# Binder edits at the interface with a LysM domain-containing protein

The target is a LysM domain-containing protein from Actinomycetes.

Target sequence, possibly a single domain: MDPYGIRLRQPLPKDLLGYRVAIAAIGTAFEASYGWRLVHDGDELATGFFQAGSMGLLESFVHEAEVHTDHIGPAEFQLFGDDPSGQRPPGLDTQTVPVIVIAGMRGYLVHQVVRGDTLHAIAREYGTDVRRLVAANELPDPDRILVGQILRVPQGSGE

Starting minibinder sequence: QADADSDDDAIRDLDELLRYLAENGSPDLRRRAKILLATLPFTPAQAEEITDWLKDQMRREAQ

A model of the two together, with the target as the first chain:
Amino acid sequence: MDPYGIRLRQPLPKDLLGYRVAIAAIGTAFEASYGWRLVHDGDELATGFFQAGSMGLLESFVHEAEVHTDHIGPAEFQLFGDDPSGQRPPGLDTQTVPVIVIAGMRGYLVHQVVRGDTLHAIAREYGTDVRRLVAANELPDPDRILVGQILRVPQGSGE
Amino acid sequence: QADADSDDDAIRDLDELLRYLAENGSPDLRRRAKILLATLPFTPAQAEEITDWLKDQMRREAQ
């Protein structure tokens, strides 16, 4: 058992990031505090901190943050627990995912399905379309979304 | 496994657009296109999204 495990649900490998990042994960952290950073070739492009979940409990959460960078190209997204006690070595709980940053695009967001949602309504809310939602989430049946499901919301067409 | 012709079209369309922009784009679009060419491959969904975004940037620059 890993009592400090973080399992990153979004971003996924090669997700598009832009001026926002949607972070979905299951994890525990000291005082429910997490940090994230965006790194390329050892340089920090952007970073932030947030609180989510409950102290010492394995919980699912979603957080959205602004990303301020001019970068275009590959990068690594990192999510880590903020442990001010120093009892765990740095980096052991860090989740790292390769992503693609395109400064100027919005990037992928996340939507948690609630009762009454349809893909058409979700697509309209986020400025995308049903076909892209189906593709980005590999949905076998666009009429079958479940309450609580986490959907990746891709960049829609610009108007 | 069946052919994914529409998926291949999206990837091919992006590749063609990036190659065009790398030669003919503004200095900023040429730089971005060259980076994106070196970043391939993208999924078909990503390719469509990036293509749409690039076309919007070209449209904005033409004004």

All structures and outcomes described here are computed predictions, with no binding measurements behind them.

## Helices 2 and 3 and the N-terminus

The Thr39→Tyr/Trp53→Val design is predicted to bind far more weakly than the starting design, which remains the current lead. Binder Thr39, in helix 2, originally rests on target Ile100, while Trp53, in helix 3, covers target Ile102, Gly104 and Met105. The edited binder cannot be placed reliably. Crowding by tyrosine or lost coverage with valine could each be responsible.

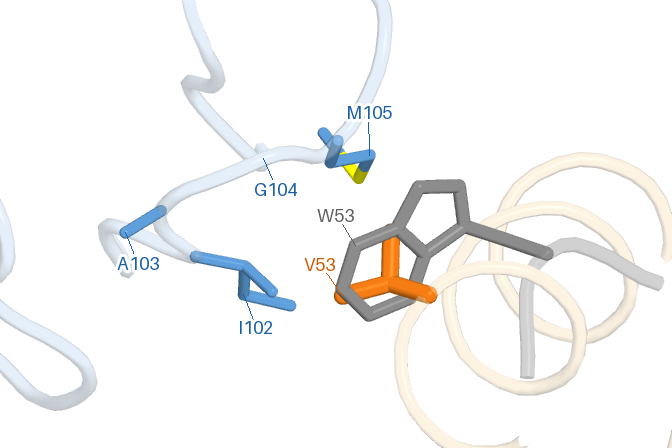
Binder Trp53→Val near target Ile102, Ala103, Gly104 and Met105, with the old side chain gray, the new one orange and target residues blue. Each close-up shows one of several predicted models, with close polar atoms joined by dashes; the text goes by what most predictions agree on, which may be fewer bonds.

According to the structural model, Thr51→Leu decreases binding. Neither side chain at this helix 3 position holds a steady contact with the target. Binder Ala45 gains a contact with target Ala135, but that does not explain the decline.

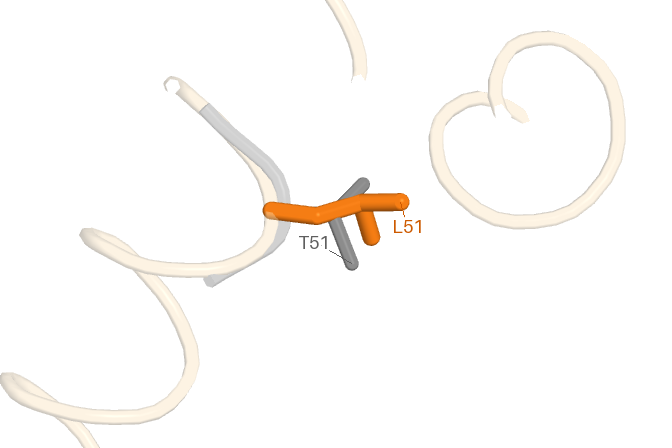
Binder Thr51→Leu, with no target residue near enough to draw.

If Leu36→Ile is introduced into helix 2, binding is expected to stay about the same, and the edit is not kept. Leucine sits against target Ile72 and Ile102, which isoleucine only grazes. A new contact between binder Ile50 and target Met105 may offset the looser fit.

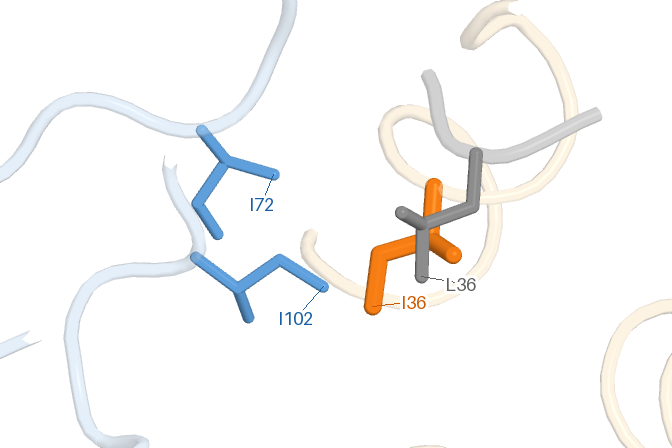
Binder Leu36→Ile beside target Ile72 and Ile102.

As a result of Gln1→Ser, predicted affinity is essentially neither gained nor lost, so Gln1 stays. Neither residue engages the target steadily from the N-terminal loop. Elsewhere, binder Ala45 meets target Ala135, and binder Asp52 leaves target Ser157.

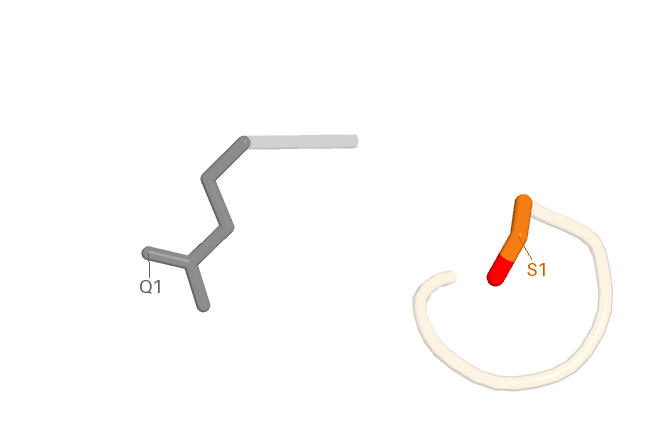
Binder Gln1→Ser, with the old binder laid onto the new pose and no target residue near enough to draw.

## The start of helix 3 and its neighbors

For the Gln46→Phe design, we expect much weaker binding than for the current lead. Binder Gln46 hydrogen-bonds to the backbone of target Lys14 and lies against target Leu16. Phenylalanine cannot supply that bond, which may be why no dependable binding arrangement emerges.

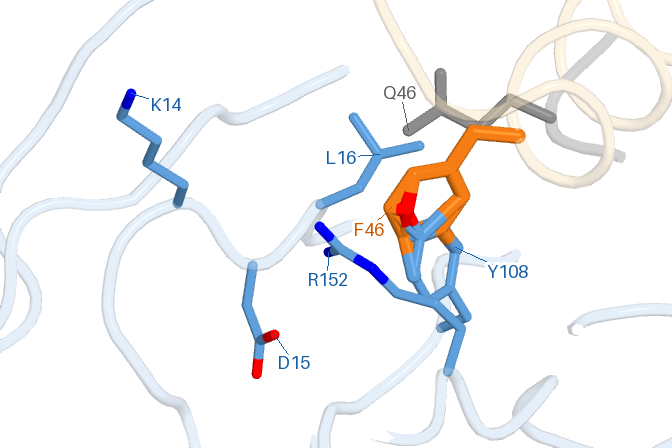
Binder Gln46→Phe near target Lys14, Asp15, Leu16, Tyr108 and Arg152.

Set against the current lead, the Glu49→Met design is predicted to bind more tightly, and it takes over as the lead. Glutamate contacts target Tyr108, Pro154 and Gln155, hydrogen-bonding to the Gln155 backbone. Methionine gives up Gln155, keeps the others and adds target Leu16, Met105 and Gly107. A flexible, uncharged chain probably suits this largely nonpolar surface better than a carboxylate. The gain comes although binder Arg32, Asp52 and Trp53 lose their respective contacts with target Ala103, Ser157 and Gly104.

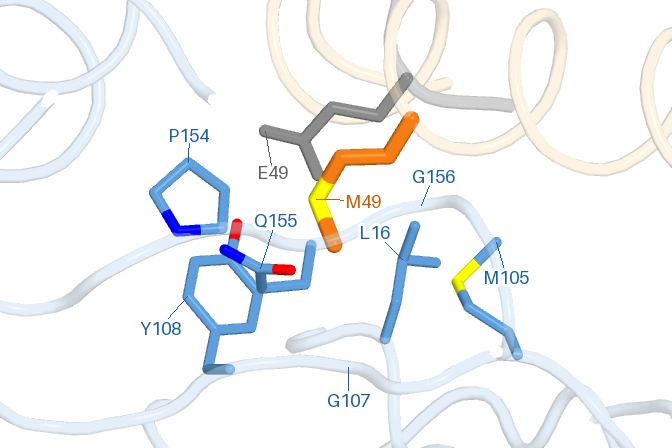
Binder Glu49→Met among target Leu16, Met105, Gly107, Tyr108, Pro154 and Gln155.

In the model, Leu36→Val/Met49→Trp sharply decreases binding. In the current lead, binder Leu36 touches target Ile72, and Met49 lies among target Leu16, Tyr108 and Pro154. The edited complex is too uncertain to assign contacts. Tryptophan may be too bulky or valine too short, and the effects cannot be separated.

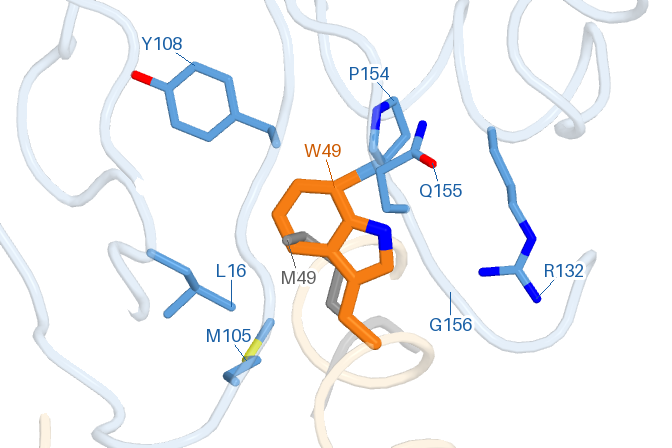
Binder Met49→Trp near target Leu16, Met105, Tyr108 and Pro154.

If Ala45→Glu is introduced into helix 3, binding is predicted to weaken greatly. Alanine has no persistent target contact in the current lead, and with glutamate the binder's placement becomes uncertain. There may be too little room to keep a larger, charged group solvated.

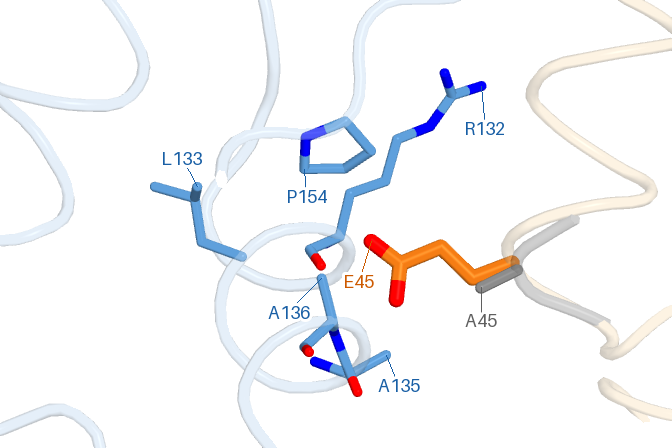
Binder Ala45→Glu, laid onto the earlier design's pose, near target Arg132, Leu133, Ala135, Ala136 and Pro154.

## Around target Ile72, Ile100 and Ile102

With Arg32→Tyr/Gln57→Lys, predicted affinity is gained, and both edits pass into the current lead. In helix 2, binder Tyr32 leans on target Ile72 as arginine did, while Leu36 loses its contact there. Position 57, in helix 3, has no steady partner before or after. An aromatic ring may suit the nonpolar Ile72 better, but the contacts offer no clear explanation, and neither edit can be credited alone.

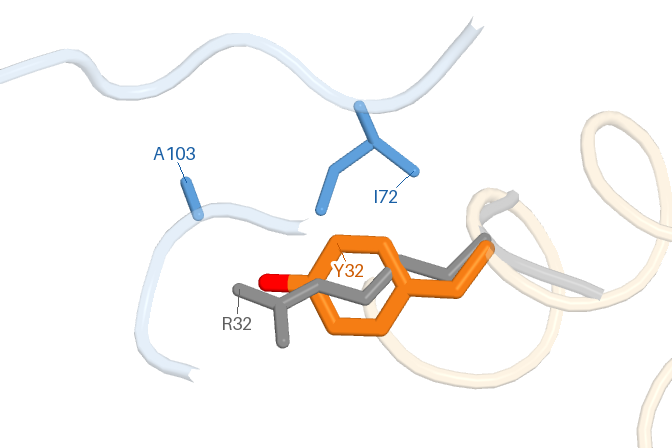
Binder Arg32→Tyr beside target Ile72 and Ala103.

For the Thr39→Ile design, we expect binding on par with the current lead, which keeps threonine. Isoleucine preserves the contact with target Ile100 and also reaches target Gly73 and Pro74. Touching more of the target brings no evident benefit here.

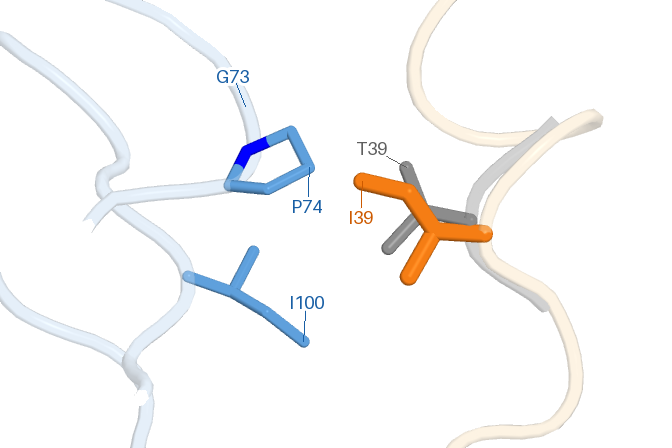
Binder Thr39→Ile near target Gly73, Pro74 and Ile100.

Compared with the current lead, the Trp53→Leu design is predicted to bind far more weakly. Binder Trp53 now spans target Ile72, Ile102 and Met105, whereas leucine yields no trustworthy complex. As with the earlier valine-containing design, a smaller aliphatic group may be unable to replace a broad, flat ring.

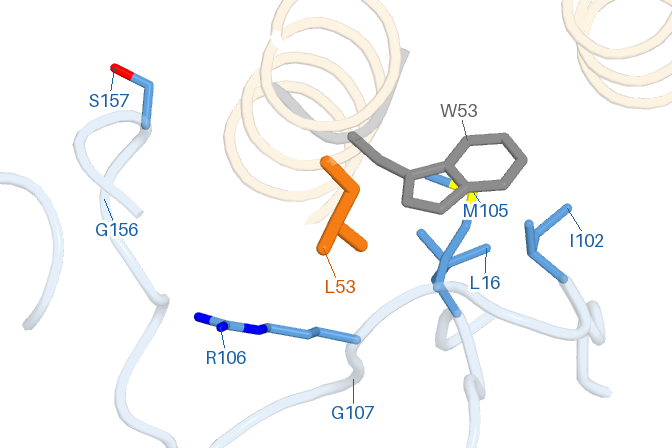
Binder Trp53→Leu near target Leu16, Ile102, Met105 and Gly156.

## Around target Arg131 and Lys14

The model indicates that Ser6→Arg, in helix 1, decreases binding. Serine only brushes target Arg131, whereas arginine lies against it and brings positive charges together. Repulsion is a plausible cost in this design.

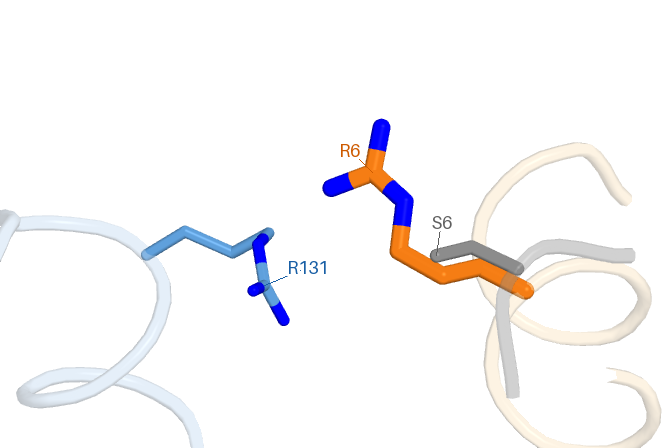
Binder Ser6→Arg beside target Arg131.

Introducing Pro41→Thr/Glu48→Ile is expected to weaken binding greatly. Binder Glu48, in helix 3, forms salt bridges with target Arg131 and Arg132, while isoleucine retains only packing against Arg132. In the binder's loop, threonine loses proline's faint contact with target Lys14. Binder Trp53 also trades target Ile72 for Gly104. The lost charge pairing is a likely cause, although removing proline could also loosen the loop.

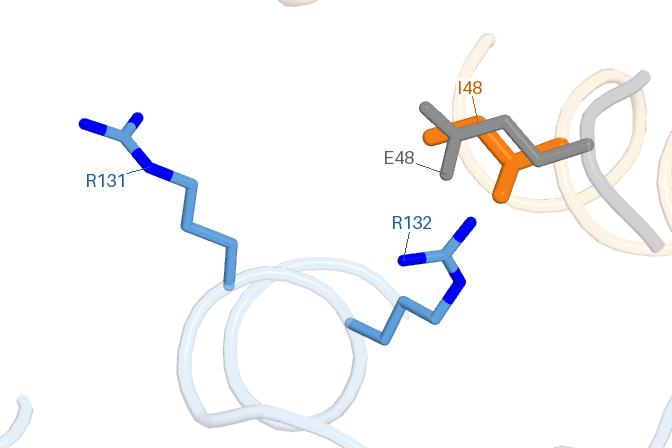
Binder Glu48→Ile beside target Arg131 and Arg132.

As a result of Gln46→Tyr, much predicted affinity is lost. Tyrosine hydrogen-bonds to target Asp15 and Arg152 and contacts target Leu16 and Tyr108, but the bond to the target's Lys14 backbone disappears. Binder Phe42 and Asp52 also part from target Leu16 and Gly156, respectively. Together with the phenylalanine design, this suggests that a ring cannot substitute for glutamine's slim shape and backbone bond.

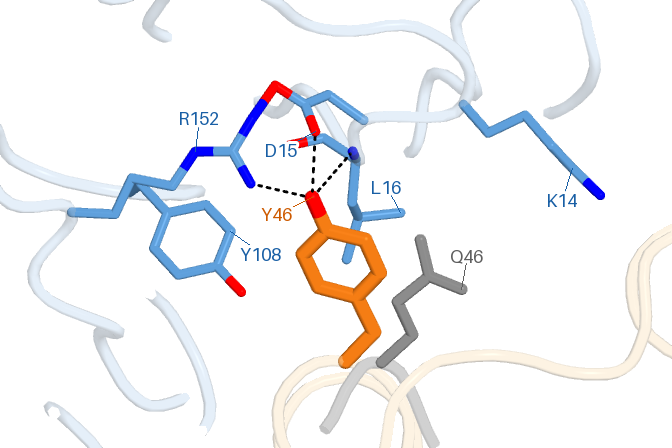
Binder Gln46→Tyr near target Lys14, Asp15, Leu16, Tyr108 and Arg152.

## From target Met105 to Arg131

For the Trp53→Phe design, we expect stronger binding, and it becomes the current lead. Phenylalanine keeps target Ile102 and Met105, releases Ile72 and adds Gly104 and Gly156. Meanwhile, binder Arg31 meets target Ile72, and binder Tyr32 gains a contact with target Ile102 and a hydrogen bond to the target's Ala103 backbone. The smaller ring may let helix 2 settle closer while preserving the flat face that leucine and valine lack.

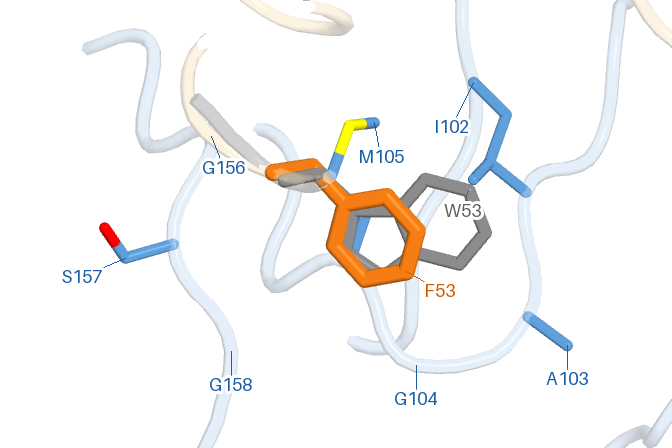
Binder Trp53→Phe among target Ile102, Gly104, Met105 and Gly156.

Relative to the current lead, the Tyr32→Phe/Met49→His design is predicted to bind more weakly. Binder Phe32 keeps tyrosine's packing but loses the bond to target Ala103. His49 retains methionine's partners and adds a bond to the backbone of target Gln155, while binder Asp56 loses its hold on target Ser157 and Gly158. The missing hydroxyl, the greater polarity at position 49, or both may be responsible.

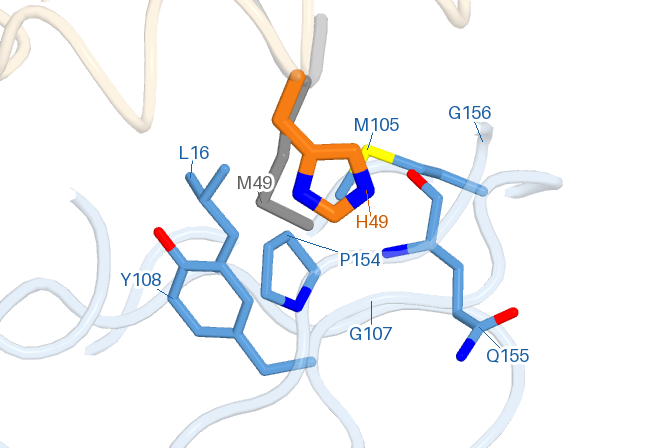
Binder Met49→His among target Leu16, Met105, Tyr108, Pro154 and Gln155.

According to the model, Ser6→Arg/Lys55→Arg leaves binding essentially unaffected, and neither edit is kept. Binder Ser6 now has no steady contact, and arginine again lies against the like-charged target Arg131. Neither residue at position 55, in helix 3, engages the target steadily. The earlier cost of Ser6→Arg may therefore depend on the surrounding design or be offset by Lys55→Arg.

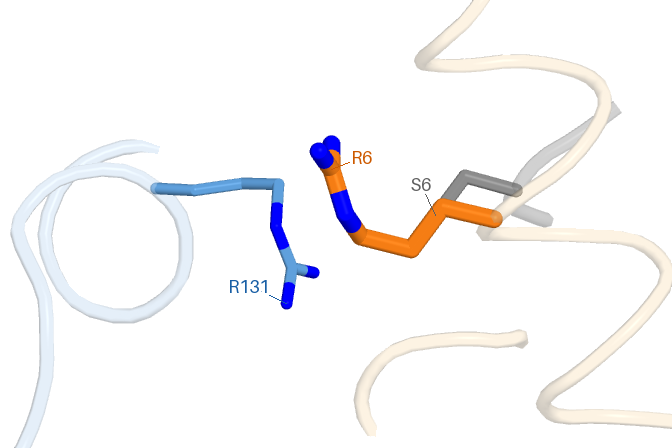
Binder Ser6→Arg next to target Arg131.

## The interface as a whole

The best design overall carries Arg32→Tyr/Glu49→Met/Trp53→Phe/Gln57→Lys. It is predicted to bind far better than the starting design, with a confidently modelled interface.

Final sequence: QADADSDDDAIRDLDELLRYLAENGSPDLRRYAKILLATLPFTPAQAEMITDFLKDKMRREAQ

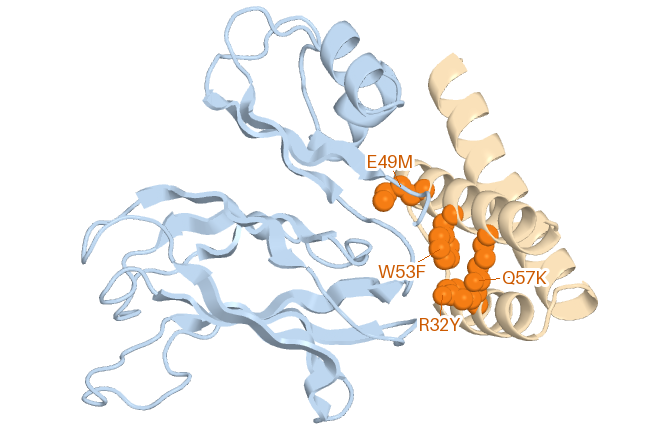
The final complex, with the target pale blue, the binder pale orange and side chains that differ from the start as orange spheres.

The predictions favor a nonpolar center on binder helix 3: flexible methionine at position 49 against target Leu16, Met105, Tyr108 and Pro154, and a compact aromatic ring at 53 over target Ile102 and Met105. Binder Ile35, Leu36, Thr39, Phe42 and Ile50 extend this packing across target Leu16, Ile72, Ile100 and Ile102. Tyrosine at 32 adds packing and a backbone hydrogen bond, although its contribution is never isolated.

Around that center, they favor keeping binder Gln46 for the backbone of target Lys14, and acidic residues at 48 and 52 opposite the target's Arg131 and Arg132. They disfavor phenylalanine or tyrosine at binder position 46, glutamate at 45, and leucine at 51 or 53, while arginine at 6 is neutral at best. Tryptophan at 49 and isoleucine at 48 also appear worth avoiding, though that evidence comes only from paired edits.